# Editing a nanobody against a hydrogenase nickel incorporation protein

A tyrosine on a strand is the lone aromatic residue of this site, which also takes in a neighbouring helical surface. The target is the hydrogenase nickel incorporation protein of *Fervidicoccus fontis*, and the binder is a 125-residue nanobody.

Target sequence: MNMHEIAIAQGIIEAIKEKAFHEKISEVKVLFGELQNIDINIVMNYVTMTLESLNIKVKLSYEIREARFKCNKCGYEWSLSDVSLSEDEREMIHFMPEAVHTVVSCPNCKSSDFEVLDGKNVMMLVR

Starting binder: QVQLVESGGGLVQAGGSLRLSCAASGRTSTIFAFGWFRQAPGKEREFVAAINVFVGTTYYADSVKGRFTISRDNAKNTVYLQMNSLKPEDTAVYYCAAALSWDFGNRDPDDYDYWGQGTQVTVSS

Backbone model:
Amino acid sequence: MNMHEIAIAQGIIEAIKEKAFHEKISEVKVLFGELQNIDINIVMNYVTMTLESLNIKVKLSYEIREARFKCNKCGYEWSLSDVSLSEDEREMIHFMPEAVHTVVSCPNCKSSDFEVLDGKNVMMLVR
Amino acid sequence: QVQLVESGGGLVQAGGSLRLSCAASGRTSTIFAFGWFRQAPGKEREFVAAINVFVGTTYYADSVKGRFTISRDNAKNTVYLQMNSLKPEDTAVYYCAAALSWDFGNRDPDDYDYWGQGTQVTVSS
Repeated sequence: MNMHEIAIAQGIIEAIKEKAFHEKISEVKVLFGELQNIDINIVMNYVTMTLESLNIKVKLSYEIREARFKCNKCGYEWSLSDVSLSEDEREMIHFMPEAVHTVVSCPNCKSSDFEVLDGKNVMMLVR
Repeated sequence: QVQLVESGGGLVQAGGSLRLSCAASGRTSTIFAFGWFRQAPGKEREFVAAINVFVGTTYYADSVKGRFTISRDNAKNTVYLQMNSLKPEDTAVYYCAAALSWDFGNRDPDDYDYWGQGTQVTVSS
């Protein structure tokens, strides 16, 4: 049982419930950051089933966001395909996406001072 | 960026069975649901069945409940429509459709983002 994915799904559901309590919402899109590599099937199964049981009628969709990085020192931009991560490092990032800053550096200048432009973790858009 | 190709249509006697297939290719990782629709001559396209790819929940038009079954093969990105106890009124072009979103049953053609070219099913009396 993937408790991490279930916790993420529960967070999405709580955010939807809070938004729906305060305003009418019609659409929810879940953005899965490539870097964290969350199991979409587990999350979307849980979210879909729970919203149906709660009779919360929103149009659901999802998207995978490519992981992209930009060095703050030299401005170099790179993607996940340019990064070599061990299984332990992947698991660390899977549970805590901020850990990427402890194991990755700019491939051009070796600076650890970079930002993740997109694709880090799970987010949602609501309308 | 999703292509859908239907197959399995043909001529069948009333009371017979057919199994339609729909192969999805391209950027299939964003698909939330598949549906089957049909259109008879002189009529509007009507909902037949839908399946949610994550939960596997299925929905059917009343006219086909108990006779038709929608299913999916996750490994092949293929969706099926098993049609049993066929009637002359089932005669139509059958369309496969894919949706990037889920709106509780996805019965509305406007819920679907991609469509196949259709396959003819003819049921003789």

All structures and changes in binding here are computed, not measured. Numbering runs sequentially along each chain rather than by an antibody scheme.

At the start, the binder's S29 (CDR1) and W102 (CDR3) make backbone hydrogen bonds to target strand residues Y62 and L60, respectively. Binder F32 and F54 span strand and helix, V55 rests on the helix, and F104 lies against target E52, I56 and K57. Each variant is made from the running best and compared with it.

## W102I

Change: W102I. Predicted effect on the binder's hold on the target: much looser. The tryptophan hydrogen-bonds to target E52 and pairs its backbone with L60. With isoleucine, the binder cannot be placed reliably, so there are no new contacts to interpret.

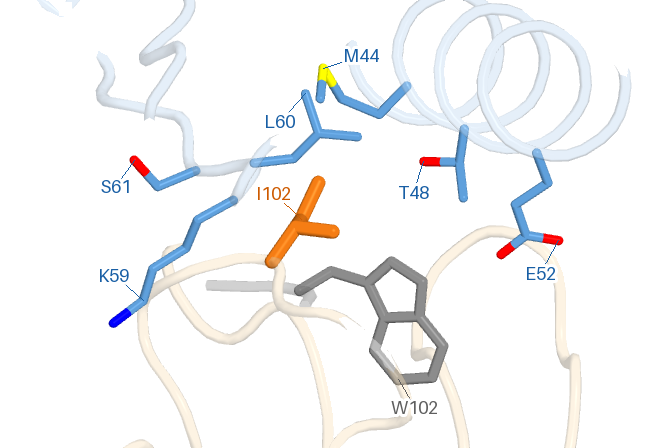
W102I laid onto the earlier pose, with the old side chain gray, the new one orange, and target M44, T48, E52, K59, L60 and S61 blue. In every panel, a dashed line is a polar contact in that particular model; a bond that most other predictions lack is treated as absent in the text.

## W102Y

Entry for W102Y. Predicted outcome: a large loss of affinity. Tyrosine keeps an aromatic ring and a hydrogen-bond donor, yet no dependable complex emerges. Those features alone seem unable to replace tryptophan.

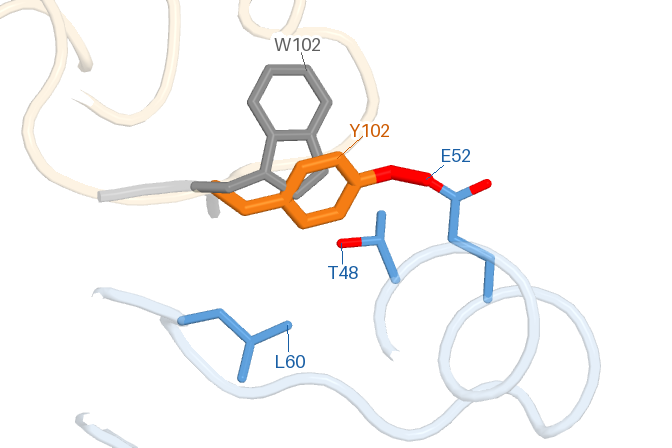
W102Y beside target T48, E52 and L60.

## S29F

With S29F, the binder is predicted to bind more tightly. This CDR1 position keeps its backbone bond to target Y62, and the new ring reaches I64. The added nonpolar contact plausibly outweighs the loss of the bond from binder W102 to target E52. This variant becomes the running best.

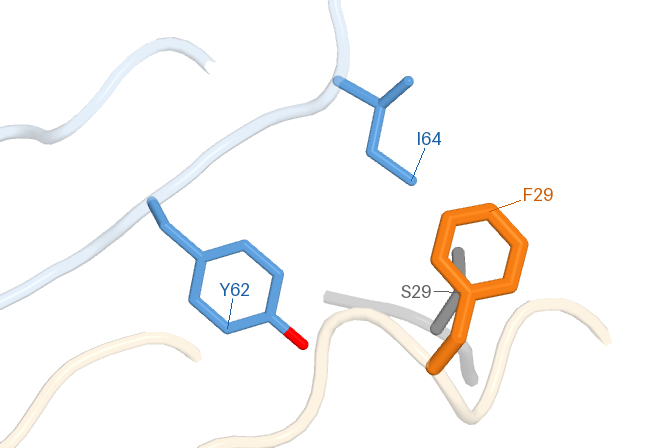
S29F beside target Y62 and I64.

## F54M and W102A

Change: F54M with W102A. Modelled effect on the hold: much looser. Beforehand, F54 in CDR2 covers target I40, N41, M44, N45 and Y62, while W102 pairs with the strand. With both aromatic side chains gone, the binder's placement is uncertain, and neither edit can be blamed alone.

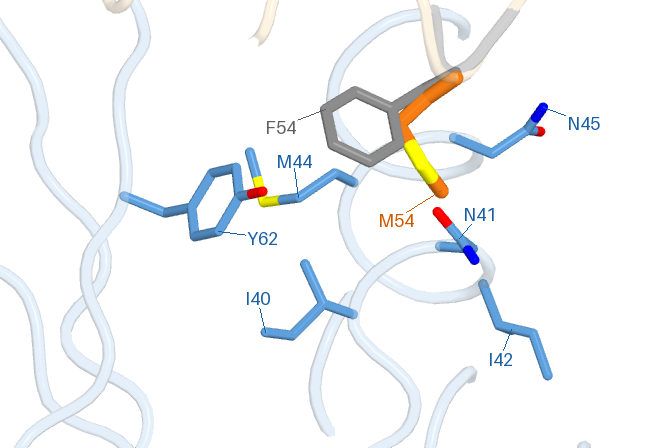
F54M laid onto the earlier pose, among target I40, N41, I42, M44, N45 and Y62.

## T57V

For T57V, the predicted outcome is a large loss of affinity. T57 in CDR2 only grazes target E52, yet valine leaves no convincing bound arrangement. Swapping a hydroxyl for a methyl beside a carboxylate may be unfavorable, though so light a contact hardly explains the size of the loss.

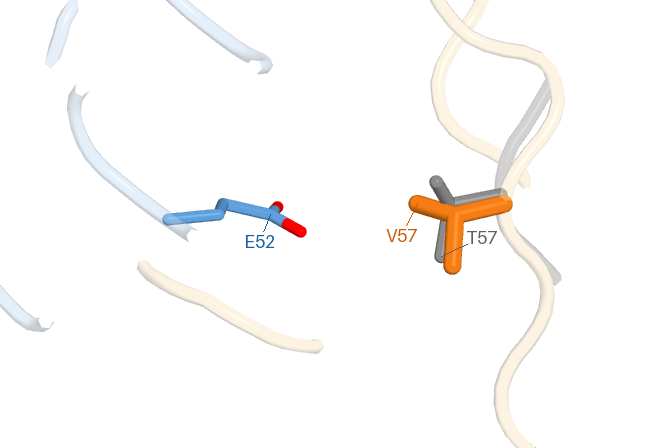
T57V beside target E52.

## W102T

With W102T, the binder is expected to bind far less tightly. Threonine could in principle keep the backbone bond to target L60, but no reliable pose results. The bulky tryptophan may help shape CDR3 for that pairing.

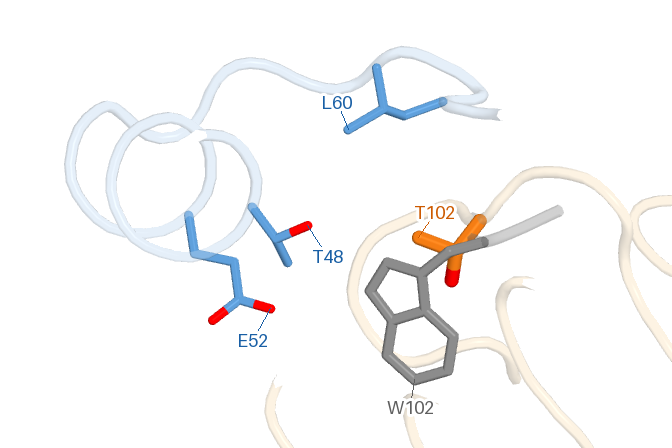
W102T beside target T48, E52 and L60.

## F32M and V55S

Change: F32M with V55S. Predicted effect on the hold: tighter. In CDR1, flexible methionine touches the same target residues as the ring did: M44, L60, S61 and Y62. In CDR2, the smaller serine keeps target M49 but gives up N45 and T48.

Elsewhere, binder Y59 gains a hydrogen bond to target E52, binder F104 reaches target L51, and binder F54 loses its backbone bond to target N45. The benefit may come from this resettling and cannot be assigned to either edit. Both are carried forward.

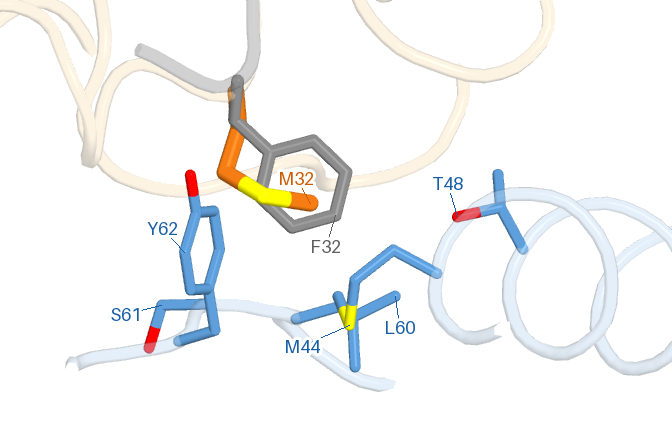
F32M among target M44, T48, L60, S61 and Y62.

## D111Y

Entry for D111Y. Predicted outcome: a large loss of affinity. The CDR3 aspartate forms a salt bridge with target K59, whereas tyrosine finds no lasting partner. Target E52 trades binder Y59 for S55 and W102, binder F54 trades packing on target N45 for a backbone bond, and binder F104 leaves target L51. The cost could lie in the missing charge or in this wider rearrangement.

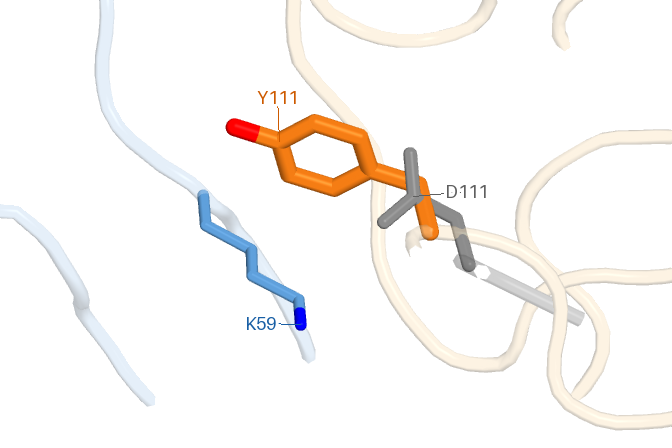
D111Y beside target K59.

## T30G

With T30G, the modelled binder binds more tightly. Threonine only brushes target Y62, while glycine takes over the backbone bond to it from binder F29. Glycine's conformational freedom may let CDR1 meet the strand with less strain. T30G joins the running best.

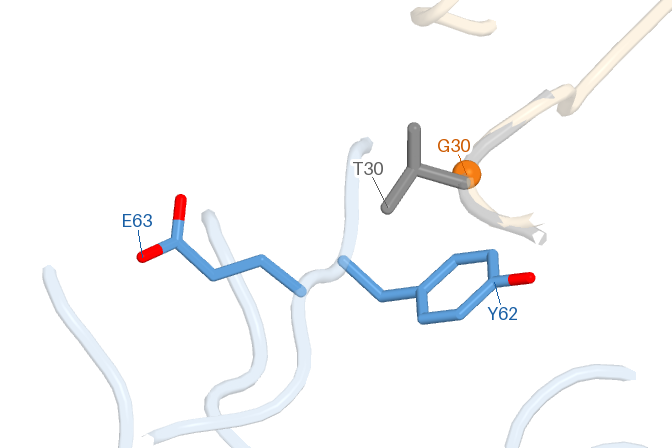
T30G beside target Y62 and E63.

## F54V

Change: F54V. Computed effect on the hold: much looser. Valine still touches target N41, M44 and N45 but falls short of I40 and Y62, suggesting that the ring's reach matters. Binder M32 also loses target S61, and binder T57 loses a hydrogen bond to target E52 that the running best now has.

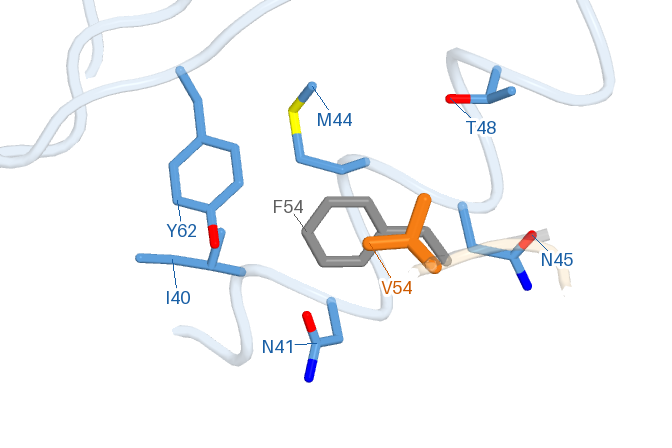
F54V among target I40, N41, M44, N45, T48 and Y62.

## S101D and W102H

For S101D with W102H, the predicted outcome is a large loss of affinity. Binder S101 lies against target K59 and binder W102 pairs with target L60, but neither replacement holds a stable contact, even though aspartate might attract lysine. The binder shifts, and its F104 leaves target L51. The effects of the two edits cannot be separated.

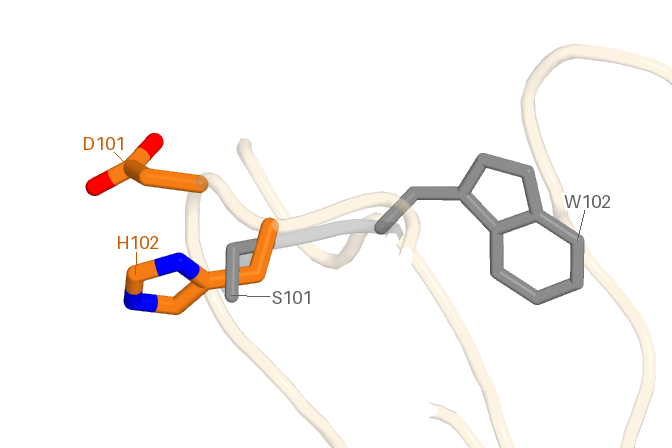
W102H and S101D, with the old binder laid onto the new pose.

## F104G

With F104G, the binder is predicted to bind about as tightly. The CDR3 ring rests on target L51 and E52, and glycine gives up both, so that packing seems to contribute little overall. The running best keeps F104.

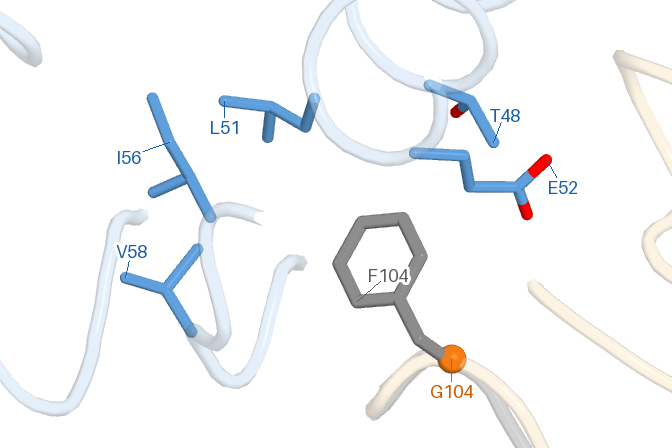
F104G near target T48, L51, E52, I56 and V58.

## L100P

Change: L100P. Predicted effect on the hold: much looser. Leucine makes only glancing contact with target L60 and S61, yet proline leaves the complex poorly defined. Its constrained backbone and missing amide hydrogen may distort CDR3 just before W102.

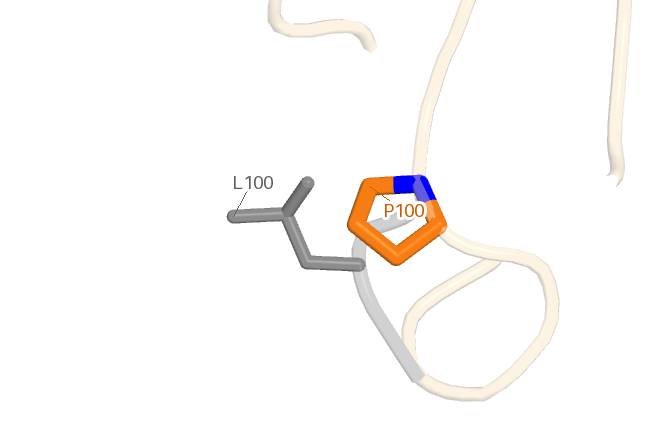
L100P in the binder.

## W102I on the edited binder

Entry for W102I, now alongside the edits carried forward. Predicted outcome: loss of affinity. This time a pose holds, with isoleucine keeping the backbone bond to target L60 and nestling against T48 and L60. Binder F54 and S55 gain hydrogen bonds to target N45 and E52, respectively, while binder F104 leaves target L51. These contacts do not readily explain the loss, which may again reflect a role for tryptophan in loop shape.

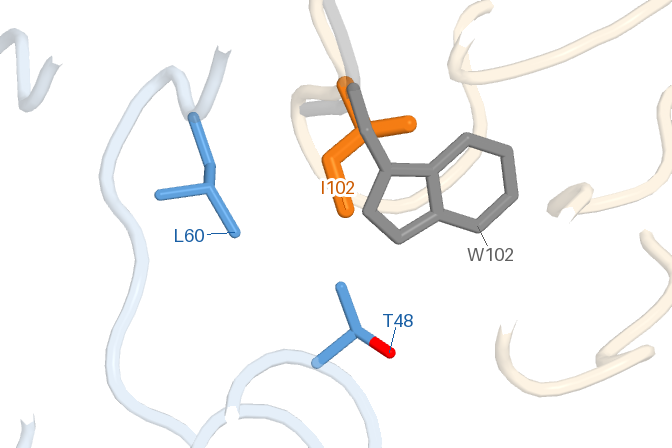
W102I beside target T48 and L60.

## F54N

With F54N, the binder is expected to bind less tightly. Asparagine hydrogen-bonds to target N41 and touches M44 and N45. Like valine, it misses target I40 and Y62, and the bond from binder T57 to target E52 disappears. The new polar bond seems to compensate only in part.

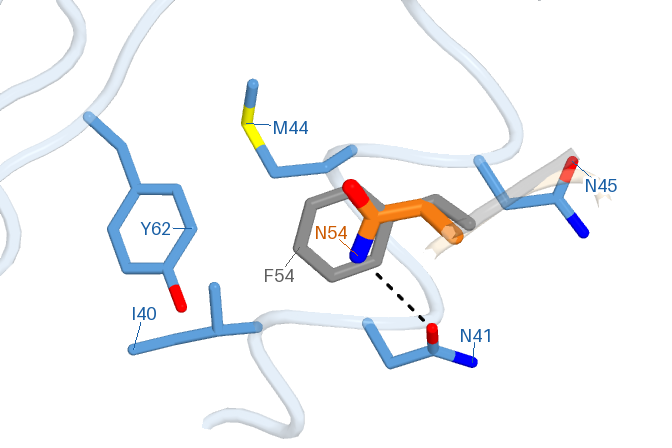
F54N among target I40, N41, M44, N45 and Y62.

## L100V

Change: L100V. Modelled effect on the hold: about the same. Valine skims target L60 and S61 just as leucine does, which fits the idea that proline's problem lies in the backbone. The running best keeps L100.

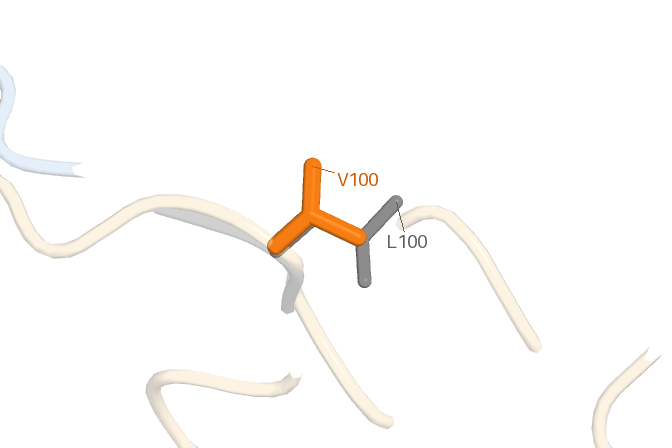
L100V in the binder.

## D111Q

For D111Q, the predicted outcome is essentially unchanged affinity, and the edit is not kept. The salt bridge to target K59 disappears, as does the bond from binder T57 to target E52. Neither seems essential, so the D111Y result more likely reflects tyrosine's bulk or the accompanying rearrangement than the lost charge.

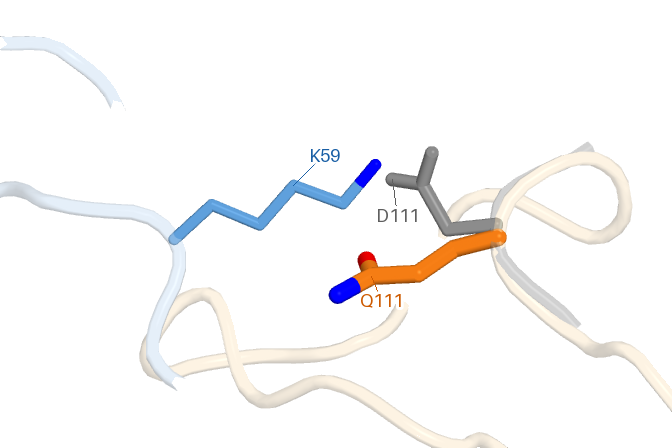
D111Q beside target K59.

## What the predictions favor

The overall best carries S29F, T30G, F32M and V55S. It is predicted to bind far better than the start, with moderate confidence in the modelled interface.

Final binder: QVQLVESGGGLVQAGGSLRLSCAASGRTFGIMAFGWFRQAPGKEREFVAAINVFSGTTYYADSVKGRFTISRDNAKNTVYLQMNSLKPEDTAVYYCAAALSWDFGNRDPDDYDYWGQGTQVTVSS

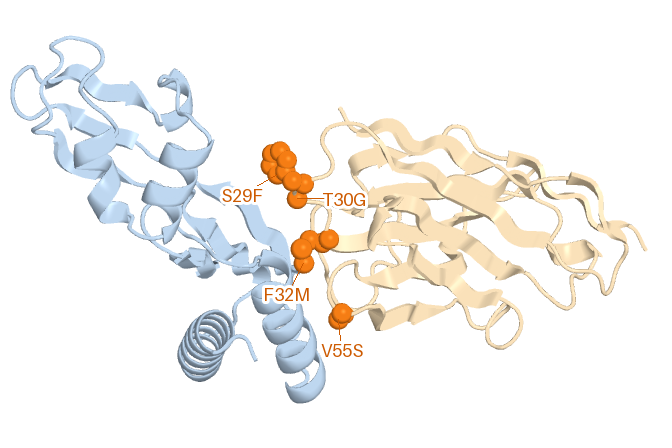
The final complex, with the target pale blue, the binder pale orange, and side chains that differ from the start as orange spheres.

The predictions favor a binder that meets the target's strand through backbone bonds, from G30 to target Y62 and from W102 to target L60. Glycine suits binder position 30, phenylalanine improves on serine at 29, and tryptophan beats every replacement tried at 102. Binder position 54 favors a large ring that spans target I40, M44 and Y62. Methionine at 32 and serine at 55 are favored as a pair, with the binder's T57 and Y59 offering hydrogen bonds to target E52.

The binder tolerates valine at 100, glycine at 104 and glutamine at 111, each tried separately. The predictions argue against shrinking F54 or W102, replacing T57 with nonpolar valine, and placing proline at 100 or tyrosine at 111.